# Designing a nanobody against meromycolate extension acyl carrier protein

The target is meromycolate extension acyl carrier protein from Alphaproteobacteria: MTREAIFNDLNEIFADVLDLGDLSLTEATIADDVEEWDSLSHIRLVVSIEQHYGFKFTTAEIEALKSVGDLVDCIQKKTG

The starting nanobody, numbered sequentially rather than by an antibody scheme: EVQLVESGGGLVQAGGSLRLSCVASGITLEGDILAWYRQPPGNERDWVATIYRDYPPYADSVKGRFTVSRDNAKNTLYLQMNSLEPEDTATYYCWDDNHKIWGQGTLVTVSS

Predicted complex (target, then binder):
């Protein structure tokens, strides 16, 4: 999948899971940039992404996700 | 019929340990996002720990002292609390994020 397509998906997923309006996610966005993105919602985001794309993150991948850019990289790798 | 029931709370001296249990009925915990929260007297309910599969993030205040785990065969969520401090005094609640249900709470009192 293209990075643009994944960003479009993630904007919708983040907005839905975090119960927010419009989000302006970028490669550099981290949890500190989004108040609603905490340790529990991080897990909710992970699960929603797994369900959307039909793959599972490993524990090591979940721990390594620091930014939205890291997340997009991982999704591209696992989807192919 | 669906419920979460916490147990294992009590009075303990600082430096002591307790293990809390949360037994589910009417639902299966396996595969769910499960969490522990605590509510200190007169304060808001605070997140303590979450477990999803093998990934258990913790609040900074409890890292290294508390361990969350799950026994799927017993449909039970655990919280092992070591090196307890007076500031750990609270009612502890389990939470199933998939089913959106709370347990009734179990009181932990840590005396100095």
């Amino acid at each position: 999948m293209t990075r643009e397509a994944i960003f479009n998906d993630l904007n919708e997923i983040f907005a839905d899971v975090l119960d927010l309006g419009d989000l302006s996610l970028t490669e550099a966005t981290i949890a500190d940039d989004v108040e609603e993105w905490d340790s529990l919602s991080h897990i909710r985001l992970v699960v929603s992404i797994e369900q959307h794309y039909g793959f599972k993150f490993t524990t090591a991948e979940i721990e390594a996700l620091k930014s939205v850019g890291d997340l997009v990289d991982c999704i591209q790798k696992k989807t192919g | 019929e669906v419920q979460l029931v916490e147990s294992g709370g009590g009075l303990v001296q600082a430096g002591g340990s307790l293990r809390l249990s949360c037994v589910a009925s009417g639902i299966t915990l396996e595969g769910d996002i499960l969490a522990w929260y605590r509510q200190p007297p007169g304060n808001e309910r605070d997140w303590v720990a979450t477990i999803y599969r093998d990934y258990p993030p913790y609040a900074d205040s409890v890292k290294g002292r508390f361990t969350v785990s799950r026994d799927n065969a017993k449909n039970t969520l655990y919280l092992q609390m070591n090196s307890l401090e007076p500031e750990d005094t609270a009612t502890y609640y389990c939470w199933d994020d998939n089913h959106k249900i709370w347990g009734q709470g179990t009181l932990v009192t840590v005396s100095s």

Every structure and every effect on binding described here comes from computation, not from experiment.

## 1. Positions 32, 52, 56 and 57

Problem: What happens when the binder's aspartate 32 changes to glycine in CDR1, along with tyrosine 52 to tryptophan, proline 56 to isoleucine and proline 57 to serine in CDR2?

Solution: Predicted binding is essentially unchanged, so the starting design remains the baseline. Trp52 keeps tyrosine's packing against target Ile43, Val47 and Glu50 and reaches Val46 and Ile62, but gives up the hydrogen bond to Glu50. Binder Pro57 rests on target Ser39 and Ile43, whereas serine only grazes Ser39. Gains and losses may cancel.

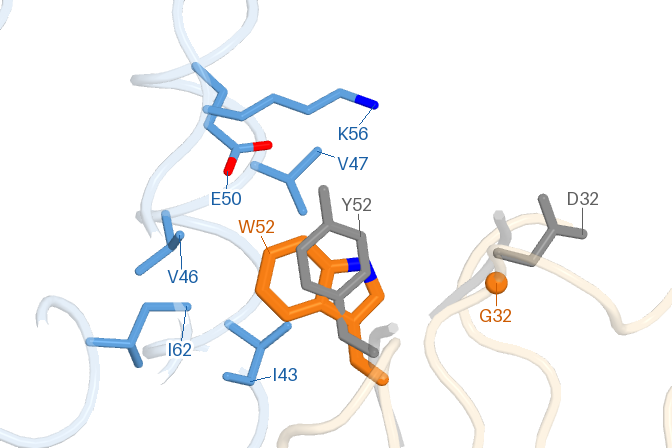
Tyrosine 52 to tryptophan and aspartate 32 to glycine, with old side chains gray, new ones orange, and target residues including Ile43, Val47 and Glu50 blue. Dashes in these pictures mark polar contacts in a single prediction; a bond that most other predictions lack is treated as absent in the text.

## 2. Position 99

Problem: Does changing histidine 99 to lysine in CDR3 matter?

Solution: The predicted effect is neutral, and the baseline stays. Neither side chain makes lasting contact with the target, which probably explains the indifference.

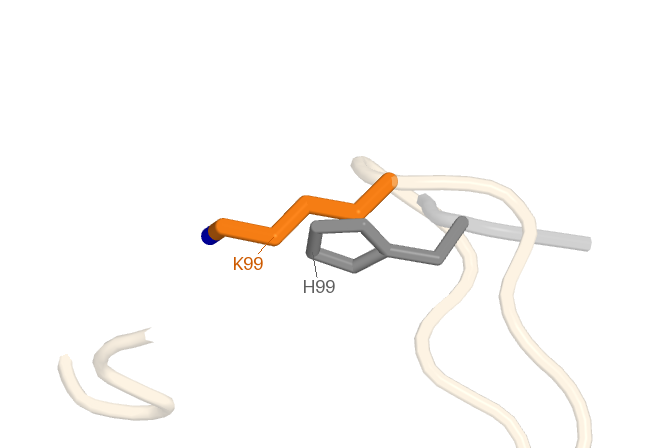
Histidine 99 to lysine, with no target residue near enough to draw.

## 3. Position 97

Problem: How does the complex respond to changing aspartate 97 to tyrosine in CDR3?

Solution: This edit is predicted to destabilize it and is dropped. Asp97 lies against target Arg44 and forms a salt bridge with it. Tyrosine is bulkier and uncharged, so losing that pairing is a likely cause, although the mutant cannot be placed reliably on the target.

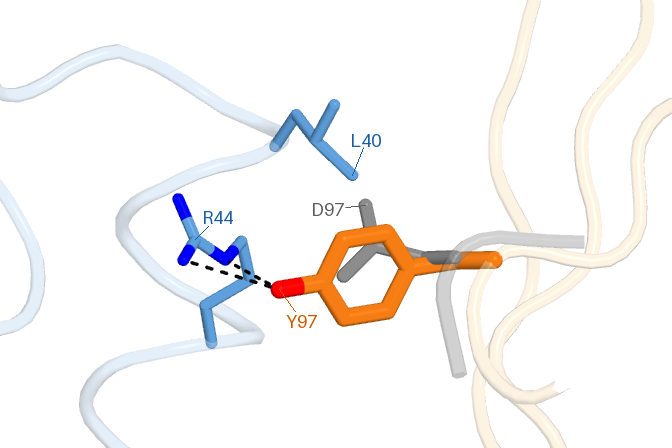
Aspartate 97 to tyrosine, with target Leu40 and Arg44.

## 4. Position 50

Problem: What follows from changing threonine 50 to isoleucine in CDR2?

Solution: Predicted binding is improved, and this mutant becomes the baseline. Thr50 sits against Leu40 and Ile43 on a target helix; isoleucine keeps both and also reaches Ser39. A larger side chain without a hydroxyl plausibly suits this hydrophobic patch better.

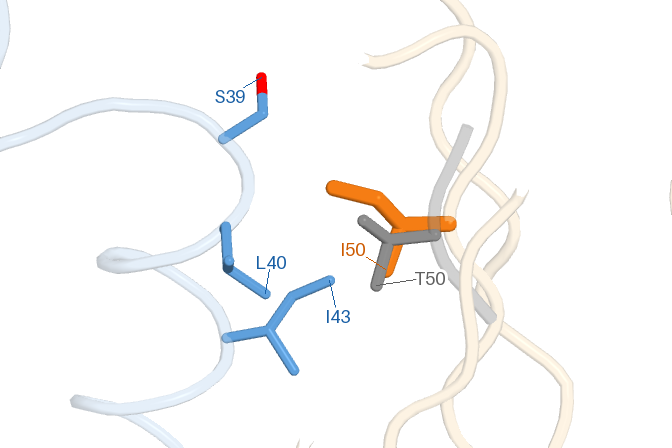
Threonine 50 to isoleucine, with target Ser39, Leu40 and Ile43.

## 5. Position 55

Problem: What is the effect of changing tyrosine 55 to glutamine in CDR2?

Solution: Predicted binding is sharply reduced, so tyrosine stays. It spans target Ile43, Thr59, Ile62 and Glu63. Glutamine retains Thr59 and Glu63, even hydrogen bonding to the latter, but leaves both isoleucines, while binder Ile50 also loses target Ile43. The new polar bond apparently cannot replace the ring's hydrophobic packing.

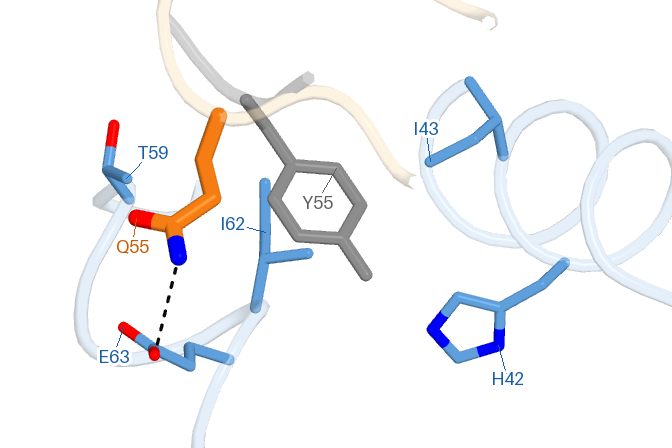
Tyrosine 55 to glutamine, with target Ile43, Thr59, Ile62 and Glu63.

## 6. Positions 50 and 54

Problem: How does a CDR2 mutant combining isoleucine 50 to valine and aspartate 54 to glycine fare?

Solution: The predicted effect is strongly negative, and neither edit is kept. Val50 retains target Leu40 and Ile43 but not Ser39, and position 54 only brushes target Thr59 either way. Some packing is gained elsewhere, but binder Ile33 loses target Arg44 and binder Tyr55 loses target Thr59. The shorter valine, a loop loosened by glycine, or both could be responsible.

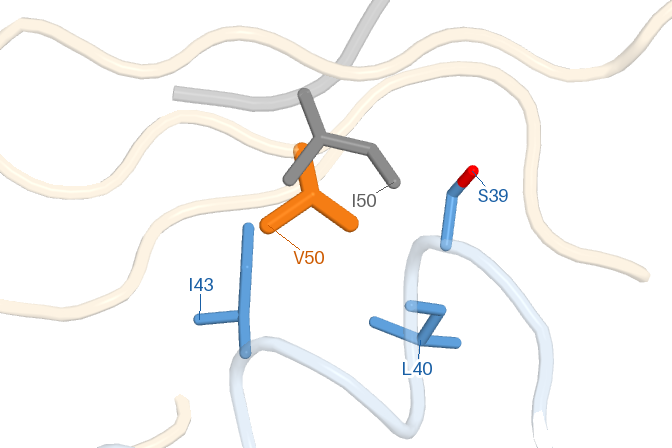
Isoleucine 50 to valine, with target Ser39, Leu40 and Ile43.

## 7. Positions 50, 52, 54 and 100

Problem: What if isoleucine 50 to tryptophan, tyrosine 52 to tryptophan and aspartate 54 to tyrosine in CDR2 accompany lysine 100 to glutamine in CDR3?

Solution: The set is predicted to destabilize the complex greatly and is discarded. No dependable bound arrangement emerges, so the new contacts are unknown. Trp52 is tolerated in the first mutant, which casts suspicion on the other edits or the combination. Tryptophan may be too large where Ile50 meets target Ser39, Leu40 and Ile43.

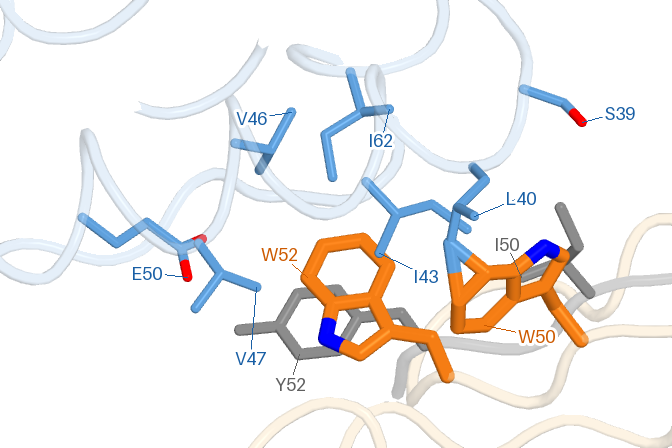
Tyrosine 52 to tryptophan and isoleucine 50 to tryptophan, with target residues including Leu40, Ile43 and Val47.

## 8. Positions 33, 52, 53 and 55

Problem: What comes of isoleucine 33 to leucine in CDR1, plus tyrosine 52 to asparagine, arginine 53 to lysine and tyrosine 55 to arginine in CDR2?

Solution: Predicted binding is greatly reduced, and the baseline stands. Binder Ile33, Tyr52 and Tyr55 all converge on target Ile43. Replacing both rings with polar or charged side chains may uncover this hydrophobic surface, but the mutant's placement is uncertain and no single edit can be blamed.

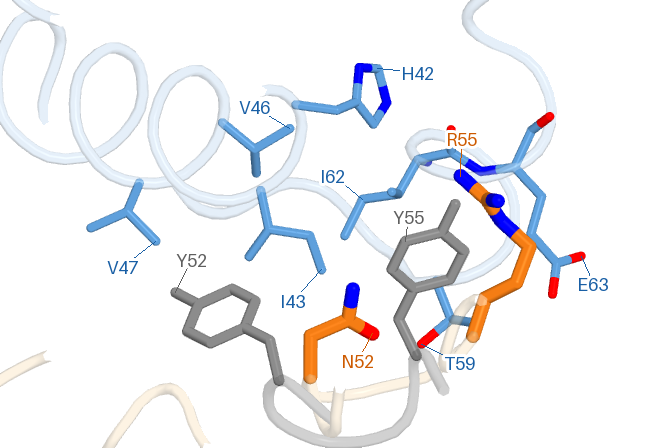
Tyrosine 55 to arginine and tyrosine 52 to asparagine, overlaid on the baseline's pose, with target residues including Ile43, Val47 and Ile62.

## 9. Positions 53 and 100

Problem: Which way does predicted binding move with arginine 53 to lysine in CDR2 and lysine 100 to threonine in CDR3?

Solution: It is reduced, so both edits are dropped. Lys53 preserves the salt bridge to target Glu50 but lacks arginine's packing against target Lys56 and its hydrogen bond to the target Phe57 backbone. Thr100 removes a positive charge near target Arg44, which in principle should help. Arginine's extra contacts therefore seem valuable, though the edits are not separated.

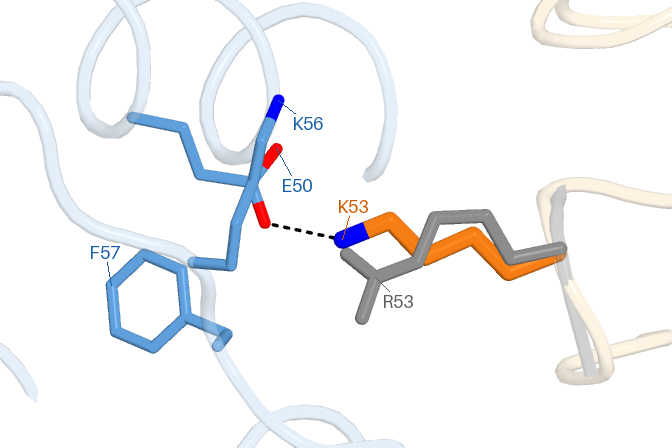
Arginine 53 to lysine, with target Glu50, Lys56 and Phe57.

## 10. Positions 33 and 53

Problem: What results from pairing isoleucine 33 to leucine in CDR1 with arginine 53 to proline in CDR2?

Solution: A large negative effect is predicted, and the baseline is retained. Proline cannot reproduce arginine's bonds to target Glu50 and Phe57, and may distort the loop. Leucine might also fit differently where Ile33 meets target Ile43, Arg44 and Val47. Without a trustworthy model of the bound mutant, both explanations remain tentative.

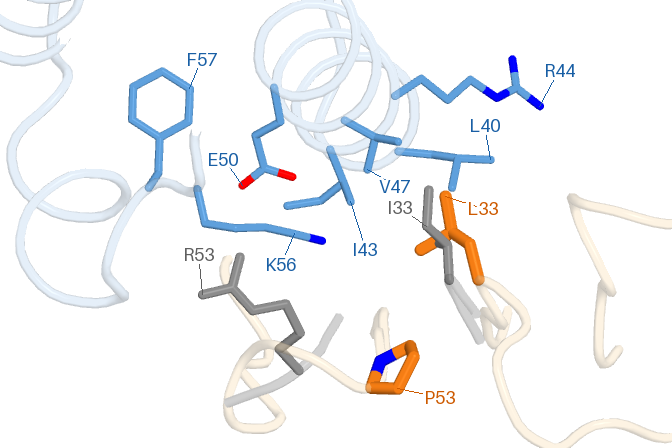
Isoleucine 33 to leucine and arginine 53 to proline, with target residues including Ile43, Glu50 and Phe57.

## 11. Positions 52 and 57

Problem: What do tyrosine 52 to leucine and proline 57 to valine do together in CDR2?

Solution: They are predicted to stabilize the complex, and both join the baseline. Leu52 keeps target Ile43 and Val47 but loses tyrosine's packing and hydrogen bond with Glu50. Val57 only skims target Ser39 and Ile43, whereas proline rests against Ile43, and binder Ile50 loses Ile43 too. These thinner contacts do not explain the gain, but they suggest that the hydrogen bond is dispensable.

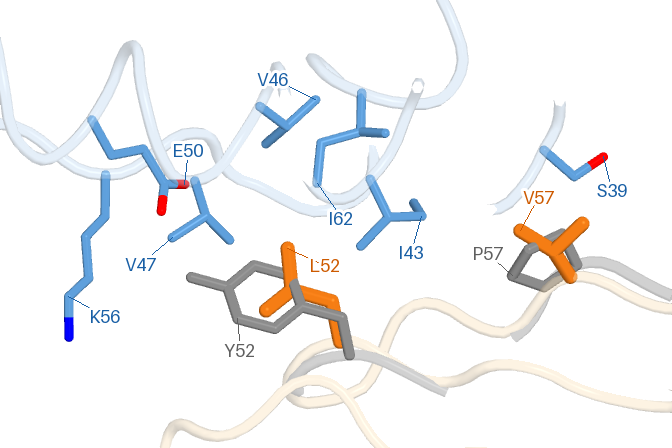
Tyrosine 52 to leucine and proline 57 to valine, with target residues including Ser39, Ile43, Val47 and Glu50.

## 12. Positions 52, 53, 54 and 97

Problem: How does the binder fare with leucine 52 to asparagine, arginine 53 to methionine and aspartate 54 to asparagine in CDR2, plus aspartate 97 to glutamate in CDR3?

Solution: Predicted binding is severely reduced, and nothing carries forward. Methionine cannot form Arg53's salt bridge to target Glu50, and asparagine is probably a poor substitute for leucine against target Ile43 and Val47. Glu97 keeps its negative charge, but the modelled complex is too uncertain to show whether it still pairs with target Arg44.

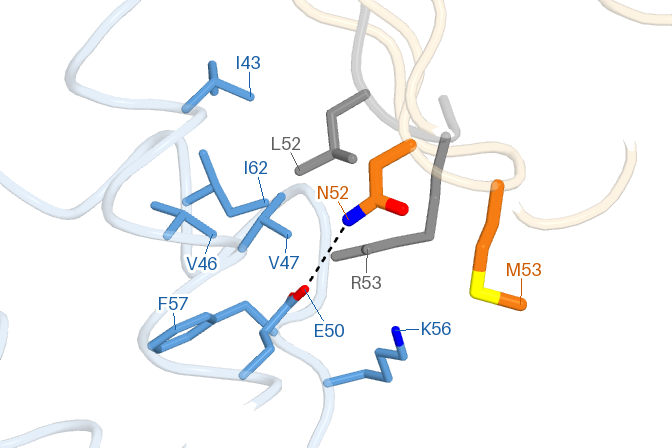
Leucine 52 to asparagine and arginine 53 to methionine, with target residues including Ile43, Val47 and Glu50.

## 13. Positions 34, 56, 99 and 100

Problem: What happens with leucine 34 to asparagine in CDR1, proline 56 to lysine in CDR2, and histidine 99 to lysine and lysine 100 to arginine in CDR3?

Solution: The predicted effect is positive, making this mutant the baseline. Binder positions 34, 56 and 99 have no persistent target contact before or after, and position 100 still holds a positive charge near target Arg44. Binder Ile50 regains target Ile43 while losing Ser39. An indirect effect on loop shape is possible, but the contacts offer no clear explanation.

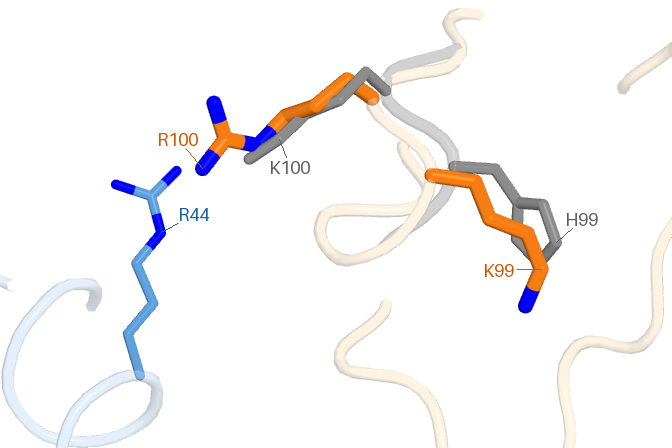
Lysine 100 to arginine and histidine 99 to lysine, with target Arg44.

## 14. Position 97

Problem: What does changing aspartate 97 to serine in CDR3 do?

Solution: It is predicted to destabilize the complex markedly, so aspartate stays. The salt bridge to target Arg44 disappears, and the small, neutral serine finds no stable contact in its place. Together with the tyrosine mutant, this points to a need for negative charge here.

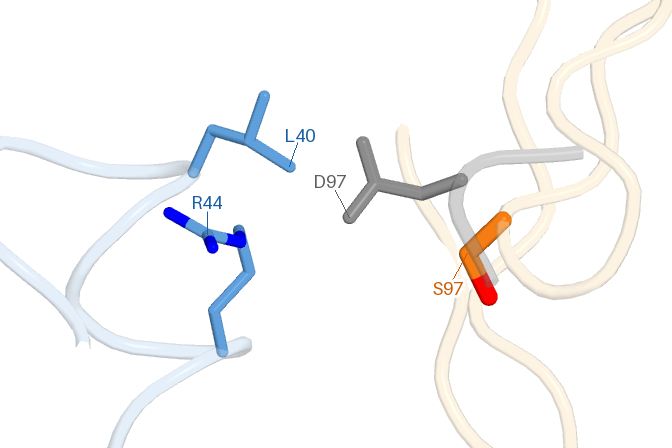
Aspartate 97 to serine, with target Leu40 and Arg44.

## 15. Positions 53, 55, 57 and 100

Problem: What is the outcome of arginine 53 to serine, tyrosine 55 to proline and valine 57 to alanine in CDR2, with arginine 100 to glutamine in CDR3?

Solution: Predicted binding is greatly reduced, leaving the baseline as it is. Serine lacks Arg53's charge and reach toward target Glu50, and proline is unlikely to cover target Ile43 and Ile62 as Tyr55 does. These are plausible causes only, since the mutant has no reliable placement.

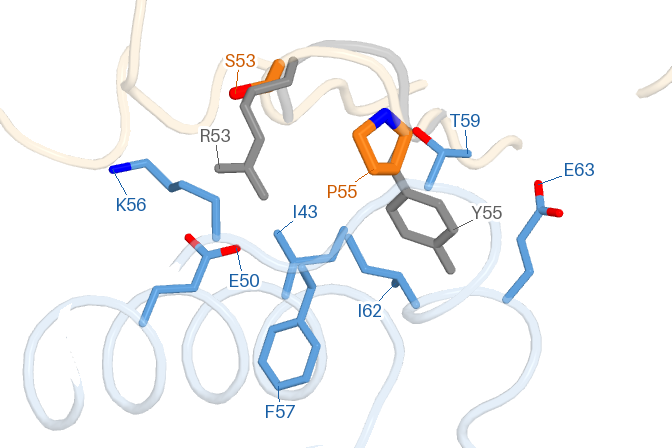
Tyrosine 55 to proline and arginine 53 to serine, overlaid on the baseline's pose, with target residues including Ile43, Glu50 and Ile62.

## 16. Positions 32 and 50

Problem: What follows from aspartate 32 to asparagine in CDR1 with isoleucine 50 to threonine in CDR2?

Solution: The predicted effect is strongly negative, and both edits are set aside. Position 32 has no lasting target contact in either form, while Thr50 keeps target Ile43 but loses Leu40. This agrees with the earlier preference for isoleucine, although Asn32 may contribute.

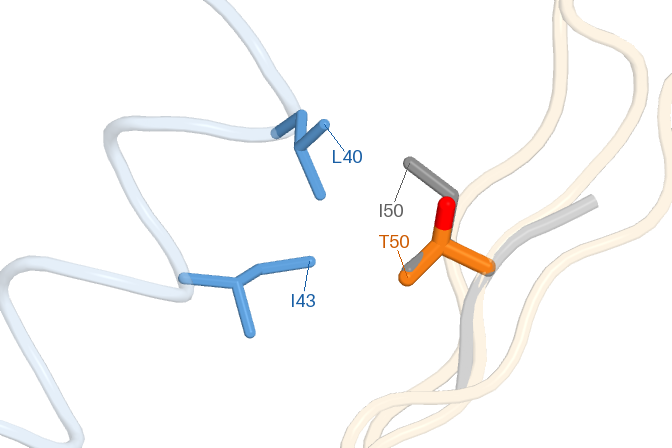
Isoleucine 50 to threonine, with target Leu40 and Ile43.

## What the target wants

The best design combines mutants 4, 11 and 13, and its predicted binding is much improved over the start: EVQLVESGGGLVQAGGSLRLSCVASGITLEGDINAWYRQPPGNERDWVAIILRDYKVYADSVKGRFTVSRDNAKNTLYLQMNSLEPEDTATYYCWDDNKRIWGQGTLVTVSS

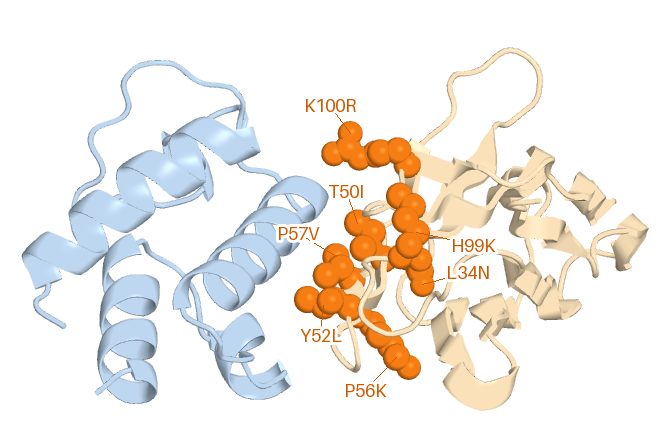
The final complex, with the target pale blue, the binder pale orange, and side chains that differ from the start as orange spheres.

The predictions favor hydrophobic cover over the target helix bearing Leu40, Ile43 and Val47. The binder supplies it through Ile33, Ile50 and Leu52, with framework Trp47 against target Ser39 and the aromatic Tyr55 reaching across target Ile43 and Ile62.

Around that patch, they favor complementary charges: binder Asp97 for target Arg44, and binder Arg53 for target Glu50 and the Phe57 backbone. They argue against neutralizing position 97 or trading the ring at 55 for a flexible polar side chain. With less certainty, because the evidence mostly involves combined edits, they also discourage replacing Arg53, putting asparagine at 52, or giving position 50 a smaller or much bulkier side chain than isoleucine.